A two-helix minibinder on a Sigma 54 modulation / S30EA protein

The binder covers a surface where two kinds of chemistry meet. One part is a helix rich in arginine and lysine; the other is a patch of strands and a neighboring loop, mixing greasy residues with a histidine and more basic side chains. The target is the Sigma 54 modulation protein / S30EA ribosomal protein from Pirellulaceae, possibly one domain of it. Every structure and binding effect described here is computed; nothing has been measured.

Target sequence: MMLSTHFGNLEASPSVRSDVEDLLLAAVDRFRSRVRTVKVSVRDVNGPRGGIDKKCRCVVHLKKMAPIVIEDADQNYRNLFNRVAERVSYTLSQKVDRVQKKSRSKKSKGKSSELANRSPA
Starting binder sequence: SEEEEENIIYFENFLSVYTRYRRLLENGESLSGLSPAEMEFVKYVREEDPEVYARAVARYRAQ

Co-folded model of the target and the binder:
């Protein structure tokens, strides 16, 4: 598994880079054998009134599964990276559970309606 | 085998996304009809799985 981070039009301290790397490695760790790459890009964006000013895009490429793409923005790095990591972890768990259902008999139950955007399986 | 089944499912999932991608382009429609993950899937397979991409192109053209 490879992790790369890119900070575009902003200068990020070593601690900010280390923080996002640690969070994303932890977010995918349970299923790291299925993960090929984690690519994170962060850039500074100014809202019209100084609103949201940091944007993050995280792309996770998986073995024999469609990729995960999580995009988010926040003024605060900690809030931004925590939320991105949580969404990556949740989405990864759902994709893996779908693949693993062949090893567990699935009872009749409705599909979850809590997914806003479905990745292809 | 299990590995063969996973490869078939992977290809069929990609073909489904590729087909929608091509139809949008051919109809002159916005690619916003694909999710960000679907667009990334097309880009990734084109760049990193060219044999899978070529199979999808061939299958799409045969339809």
């Amino acid at each position: 598994m490879m992790l790369s981070t890119h900070f575009g039009n902003l200068e990020a301290s070593p601690s900010v880079r280390s923080d996002v790397e640690d969070l994303l490695l932890a977010a995918v760790d349970r299923f790291r054998s299925r993960v090929r790459t984690v690519k994170v890009s962060v850039r500074d964006v100014n809202g019209p009134r100084g609103g949201i000013d940091k944007k993050c895009r995280c792309v996770v490429h998986l073995k024999k599964m469609a990729p995960i793409v999580i995009e988010d923005a926040d003024q605060n790095y900690r809030n931004l990276f925590n939320r991105v990591a949580e969404r990556v972890s949740y989405t990864l768990s759902q994709k893996v559970d779908r693949v693993q259902k062949k090893s567990r008999s699935k009872k009749s139950k409705g599909k979850s309606s809590e997914l806003a955007n479905r990745s292809p399986a | 085998s299990e590995e063969e089944e996973e490869n078939i499912i992977y290809f069929e999932n990609f073909l489904s996304v590729y087909t929608r991608y091509r139809r949008l382009l051919e109809n002159g429609e916005s690619l916003s009809g694909l999710s960000p993950a679907e667009m990334e899937f097309v880009k990734y397979v084109r760049e990193e799985d060219p044999e899978v991409y070529a199979r999808a192109v061939a299958r799409y053209r045969a339809q």

In the starting model, binder helix 1 meets the target's loop through E3, N7 and Y10, which all touch K64. Helix 2 lies over the strands and loop: P36 on V69, E40 among V59, H61, P67 and V69, F41 on A66 and P67, and Y44 on H61. Each step below alters the incumbent, meaning the best design so far.

Q: Would it be possible to say how predicted binding shifts, if at all, with the Y44→F variant of this binder?

A: It shifts sharply downward, so the starting design stays the incumbent. Binder Y44, on helix 2, rests on target H61. F44 still does, and also touches R36, but the pose moves. The ring survives and only the hydroxyl goes, so a polar group probably matters beside these polar target residues.

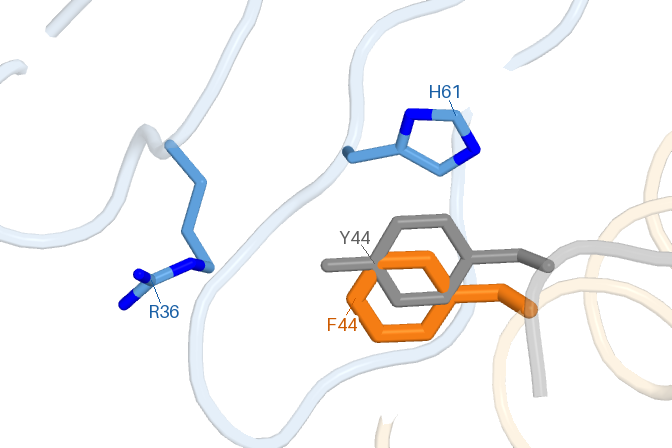
Close-up of Y44→F, with the old side chain gray, the new one orange, and target residues R36 and H61 blue. The close-ups each come from a single predicted structure, whose polar contacts are dashed; the text follows the consensus of the predictions, so the two can differ.

Q: Is the P36→F/E40→G variant predicted to bind the target more strongly?

A: No, it appears to bind far more weakly, and the incumbent stands. On helix 2, P36 touches V69, while E40 packs among V59, H61, P67 and V69 and hydrogen-bonds to H61. The variant yields no reliable pose. Glycine has no side chain to replace E40's contacts, a likely part of the loss, but the two changes cannot be separated.

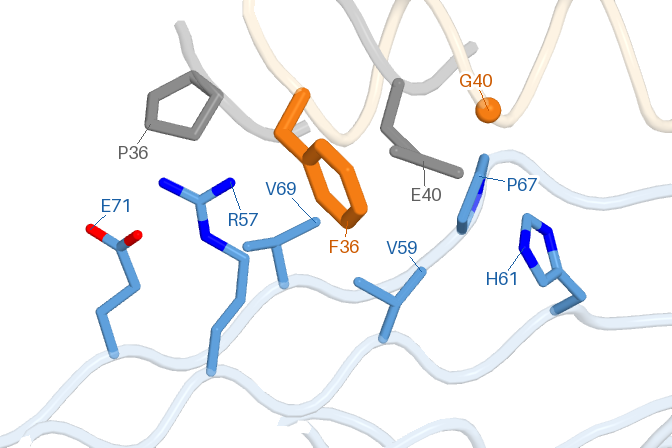
Close-up of P36→F/E40→G with target residues R57, V59, H61, P67, V69 and E71.

Q: Does S16→A/F41→H strengthen or weaken the modelled complex with the target?

A: It weakens it greatly, and the incumbent is kept. S16, on helix 1, has no steady target contact before or after. On helix 2, H41 still covers A66 and P67 as F41 does, but P36 loses V69. Histidine is more polar than phenylalanine, which may suit this greasy spot poorly, though the pairing leaves the cause open.

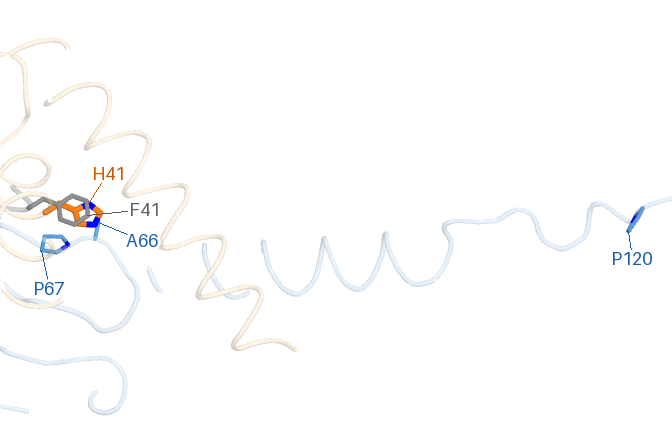
Close-up of F41→H with target residues A66, P67 and P120.

Q: Evaluate Y10→R: predicted better binder, worse binder, or equivalent?

A: Much worse binder; the incumbent is unchanged. Y10 sits on helix 1 against K64 and M65. With arginine there, the model no longer settles on a trustworthy pose. The likely reason is charge: arginine brings a positive group to a place already occupied by the target's positive K64.

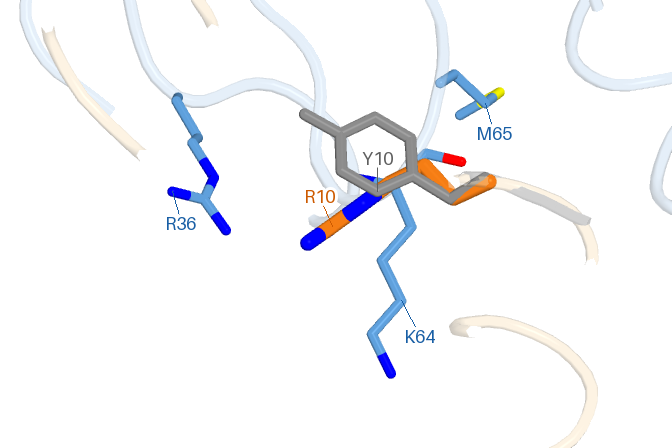
Close-up of Y10→R, the variant laid onto the earlier design's pose, with target residues R36, K64 and M65.

Q: Rate E40→H as positive, negative, or null for predicted affinity.

A: Strongly negative, most likely, so the incumbent holds. E40 is the helix 2 residue surrounded by V59, H61, P67 and V69, with a hydrogen bond to H61. Histidine leaves no dependable pose to compare. It removes a negative charge from a neighborhood containing R57 and H61, which plausibly hurts.

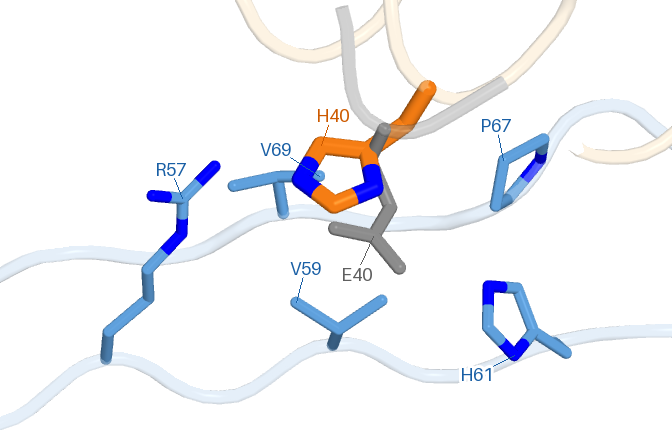
Close-up of E40→H with target residues R57, V59, H61, P67 and V69.

Q: Does the E40→I variant bind the target more tightly than the incumbent does, by prediction?

A: No, less tightly, and the incumbent remains. I40 keeps V59, P67 and V69 but gives up H61, including the hydrogen bond. The pose shifts: P36 loses V69, while on helix 1 E5 reaches S103 and E12 forms a salt bridge with K106. Isoleucine can fill the greasy part of the site but cannot replace glutamate's polar, charged end, a probable reason for the loss.

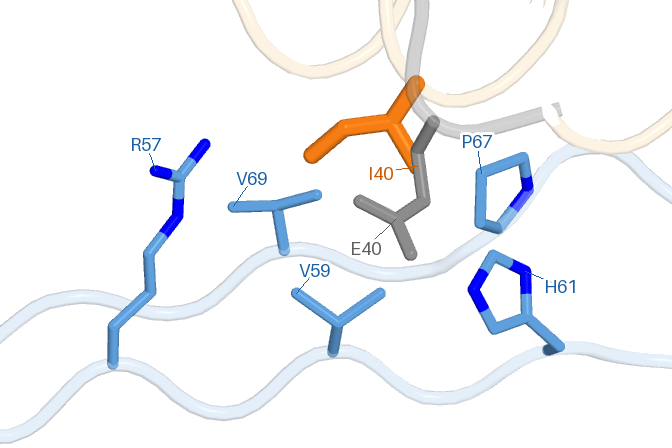
Close-up of E40→I with target residues R57, V59, H61, P67 and V69.

Q: Would it be possible to say which way predicted binding moves, if at all, with the N7→D/I9→L variant?

A: It shifts upward, and this variant becomes the incumbent. Both positions are on helix 1. N7 hydrogen-bonds to K64; D7 stays against that lysine and makes a salt bridge instead. I9 has no steady contact, whereas L9 packs on K102, and nearby E5 gains a hydrogen bond to S103. Opposite charges at D7 and K64 probably help, but the changes arrive together and the credit is shared.

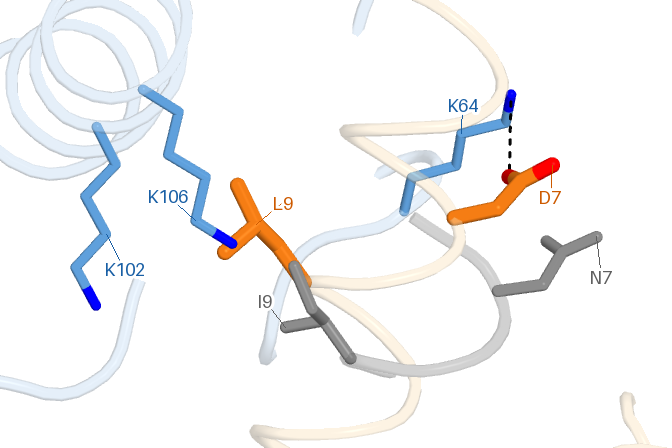
Close-up of N7→D/I9→L with target residues K64, K102 and K106.

Q: Is the K43→R variant predicted to bind the target more strongly?

A: Yes, it appears to bind more strongly, and it becomes the incumbent. K43, on helix 2, has no steady target contact, and R43 only grazes H61. Meanwhile E40 loses a salt bridge with R57, and Y44 loses a hydrogen bond to R36. The positive charge is preserved, but the listed contacts do not explain the gain.

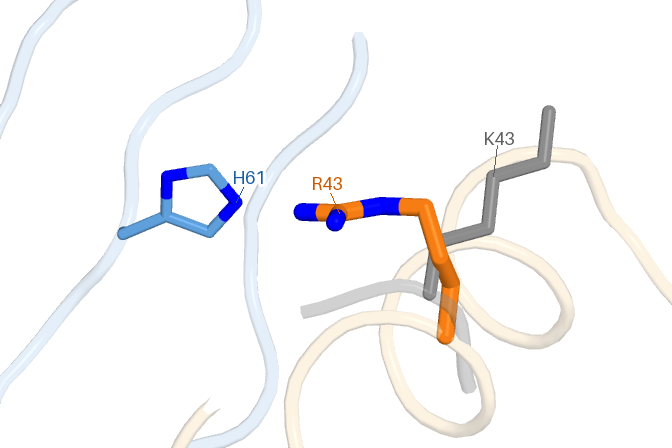
Close-up of K43→R with target residue H61.

Q: Does N13→D/D49→E strengthen or weaken the predicted complex?

A: It strengthens it, and the variant is carried forward as the incumbent. N13, on helix 1, has no steady contact; D13 forms a salt bridge with R98. Nearby, L9 now packs on R98 and E5 on K106, while E40 keeps its hydrogen bond to H61 but no longer packs there. Position 49, in a loop, touches nothing steadily either way. The new pairing of opposite charges is the likelier source of the gain, though no variant isolates it.

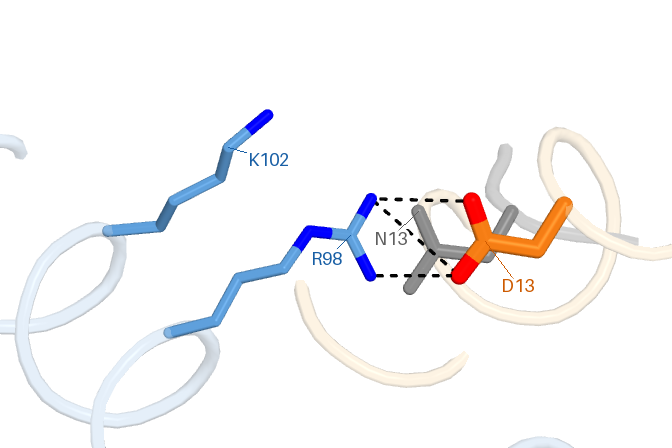
Close-up of N13→D with target residues R98 and K102.

Q: Evaluate D7→A/F41→W: better binder, worse binder, or equivalent in the model?

A: Worse binder, so the incumbent stays. On helix 1, A7 merely brushes K64, and the salt bridge is gone. On helix 2, W41 keeps A66 and P67 and adds A121. Elsewhere, L9 and D13 both lose R98. Alanine has no charge to offer K64, a plausible cost, but the larger ring at 41 may contribute too.

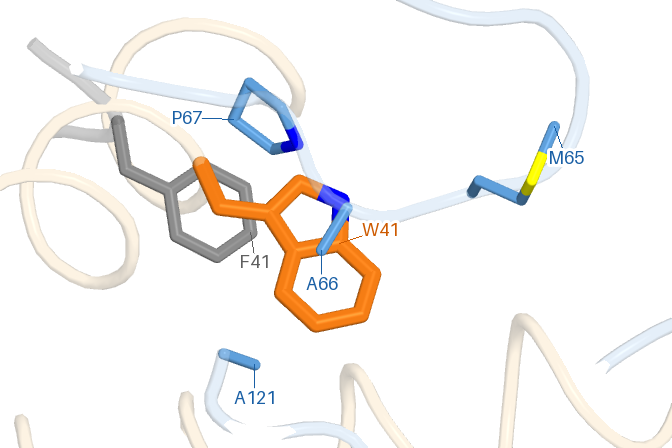
Close-up of F41→W with target residues M65, A66, P67 and A121.

Q: Rate L9→I/R43→K as positive, negative, or null for predicted affinity.

A: Strongly negative, most likely; the incumbent is retained. L9 lies on helix 1 against R98 and K102, and R43 on helix 2 grazes H61. Neither replacement is placed in a reliable pose, so contacts cannot explain the drop. Both changes are modest in chemistry, and which one does the damage is unknown.

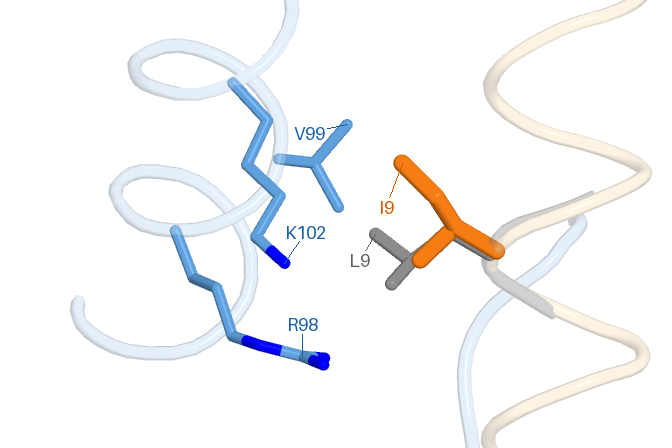
Close-up of L9→I, the variant laid onto the earlier design's pose, with target residues R98, V99 and K102.

Q: Does the F41→M/R43→E variant bind the target more tightly than the incumbent does, by prediction?

A: No, far less tightly, and the incumbent is kept. M41 still packs on A66 and P67, while E43 loses the light touch on H61. E40 even gains a salt bridge with R57 and packing on H61, so the contacts alone do not account for the fall. Methionine lacks an aromatic ring and glutamate reverses a charge; either could matter.

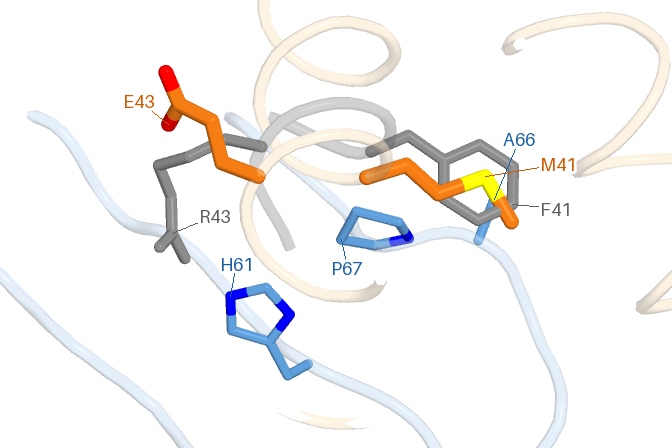
Close-up of F41→M/R43→E with target residues H61, A66 and P67.

Q: Would it be possible to say how predicted binding responds, if at all, to F41→Y/Y44→W?

A: It shifts downward, leaving the incumbent in place. Locally, helix 2 gains: Y41 adds M65 to A66 and P67, W44 adds R36 to H61, and E40 packs on H61. Helix 1 pays, as E6 loses its salt bridge with R34 and its packing on V99, and L9 loses R98. The bulkier side chains may disturb that side, but their effects are not separated.

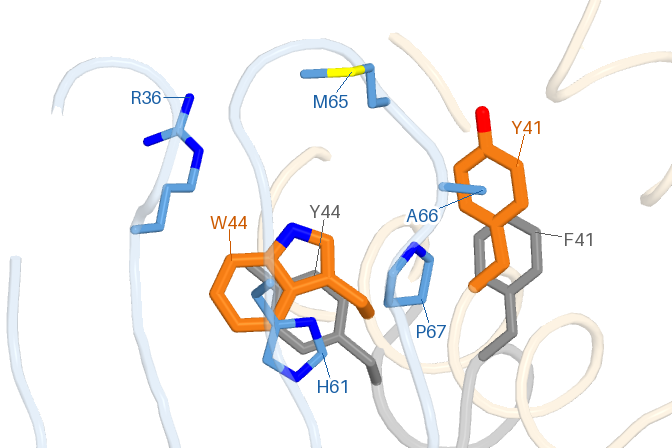
Close-up of F41→Y/Y44→W with target residues R36, H61, M65, A66 and P67.

Q: Is the R43→G variant predicted to bind the target more strongly?

A: No, it appears to bind far more weakly, and the incumbent stands. R43 only grazes H61, and G43 has no steady contact, yet the whole pose differs. Glycine removes both the bulk and the positive charge, so one or both probably matter more than that faint touch suggests.

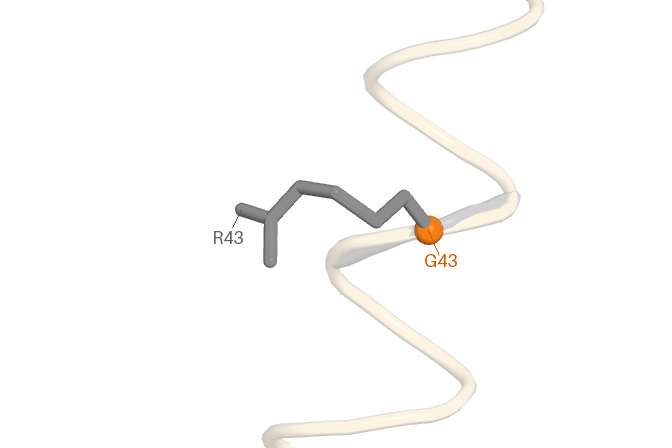
Close-up of R43→G, the old binder laid onto the new pose, with no target residue close enough to be drawn.

Q: Does D13→T/E40→Q strengthen or weaken the modelled complex?

A: It weakens it greatly, and the incumbent remains. T13 loses the salt bridge with R98, and L9 loses its packing there. Q40 retains V59, P67, V69 and the hydrogen bond to H61, and packs on H61 as well. Both changes delete a negative charge facing a basic surface, a likely handicap, though their shares cannot be told apart.

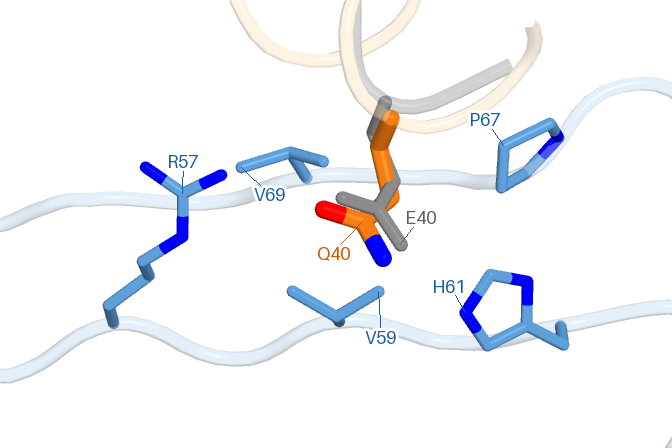
Close-up of E40→Q with target residues R57, V59, H61, P67 and V69.

Q: Evaluate D13→E/F41→V: predicted better binder, worse binder, or equivalent?

A: Much worse binder, with the incumbent unchanged. D13 pairs with R98, and F41 covers A66 and P67; the variant gives no confident placement for either replacement. Glutamate keeps the charge on a longer side chain, while valine is smaller than phenylalanine and has no ring. The lost bulk is a reasonable suspect, not an isolated one.

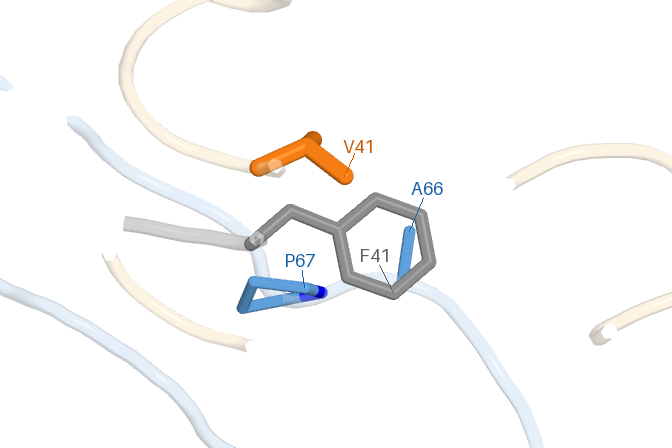
Close-up of F41→V with target residues A66 and P67.

Q: Rate F41→L as positive, negative, or null for predicted affinity.

A: Negative, most likely, so the incumbent is not replaced. This change stands alone. L41 touches the same A66 and P67 as F41, so the list of contacts does not show what is lost. Leucine is greasy but not aromatic, and the flat ring is the probable difference.

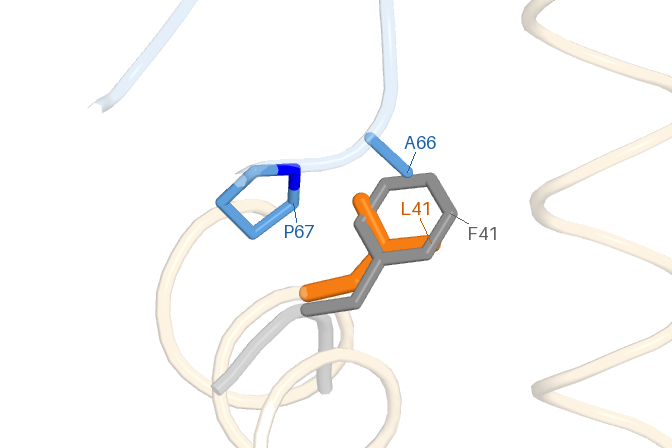
Close-up of F41→L with target residues A66 and P67.

The overall best is therefore the incumbent formed by N13→D/D49→E, which also carries N7→D, I9→L and K43→R. It is predicted to bind far better than the starting design, in a confidently modelled pose.

Final binder sequence: SEEEEEDILYFEDFLSVYTRYRRLLENGESLSGLSPAEMEFVRYVREEEPEVYARAVARYRAQ

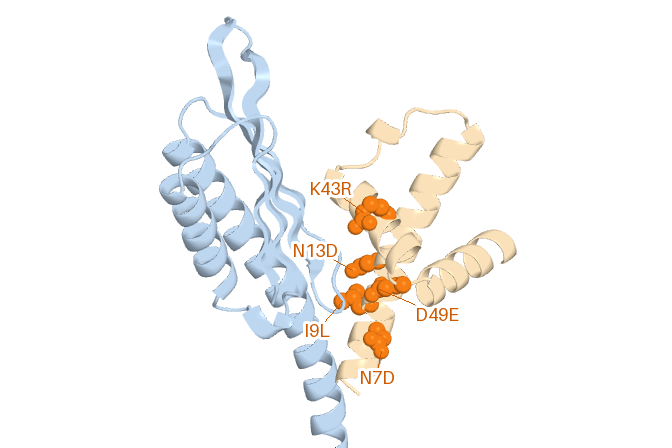
The whole final complex, with the target pale blue, the binder pale orange, and the side chains that differ from the start shown as orange spheres.

What does this target want from a binder? On helix 1, the predictions favor acids facing its basic residues: D7 for K64, D13 for R98 and E6 for R34. Every variant that removes D7 or D13 scores worse, though always alongside another change. Leucine at 9 suits the flank of R98 and K102, again without an isolated test. Position 10 favors tyrosine over arginine, whose positive charge would meet K64.

On helix 2, E40 calls for a side chain that is both acidic and able to lie among V59, P67 and V69 while bonding to H61. Histidine and isoleucine each fail there alone; glycine and glutamine fail in company. Position 41 favors phenylalanine over A66 and P67: leucine is worse alone, and every other replacement sits in a losing pair. Y44 should keep its hydroxyl near H61, and position 43 favors arginine over lysine or glycine, for reasons the contacts leave unclear. What the predictions advise against is positive charge beside K64, lost acids along the basic helix, and trimming or swapping the ring at 41.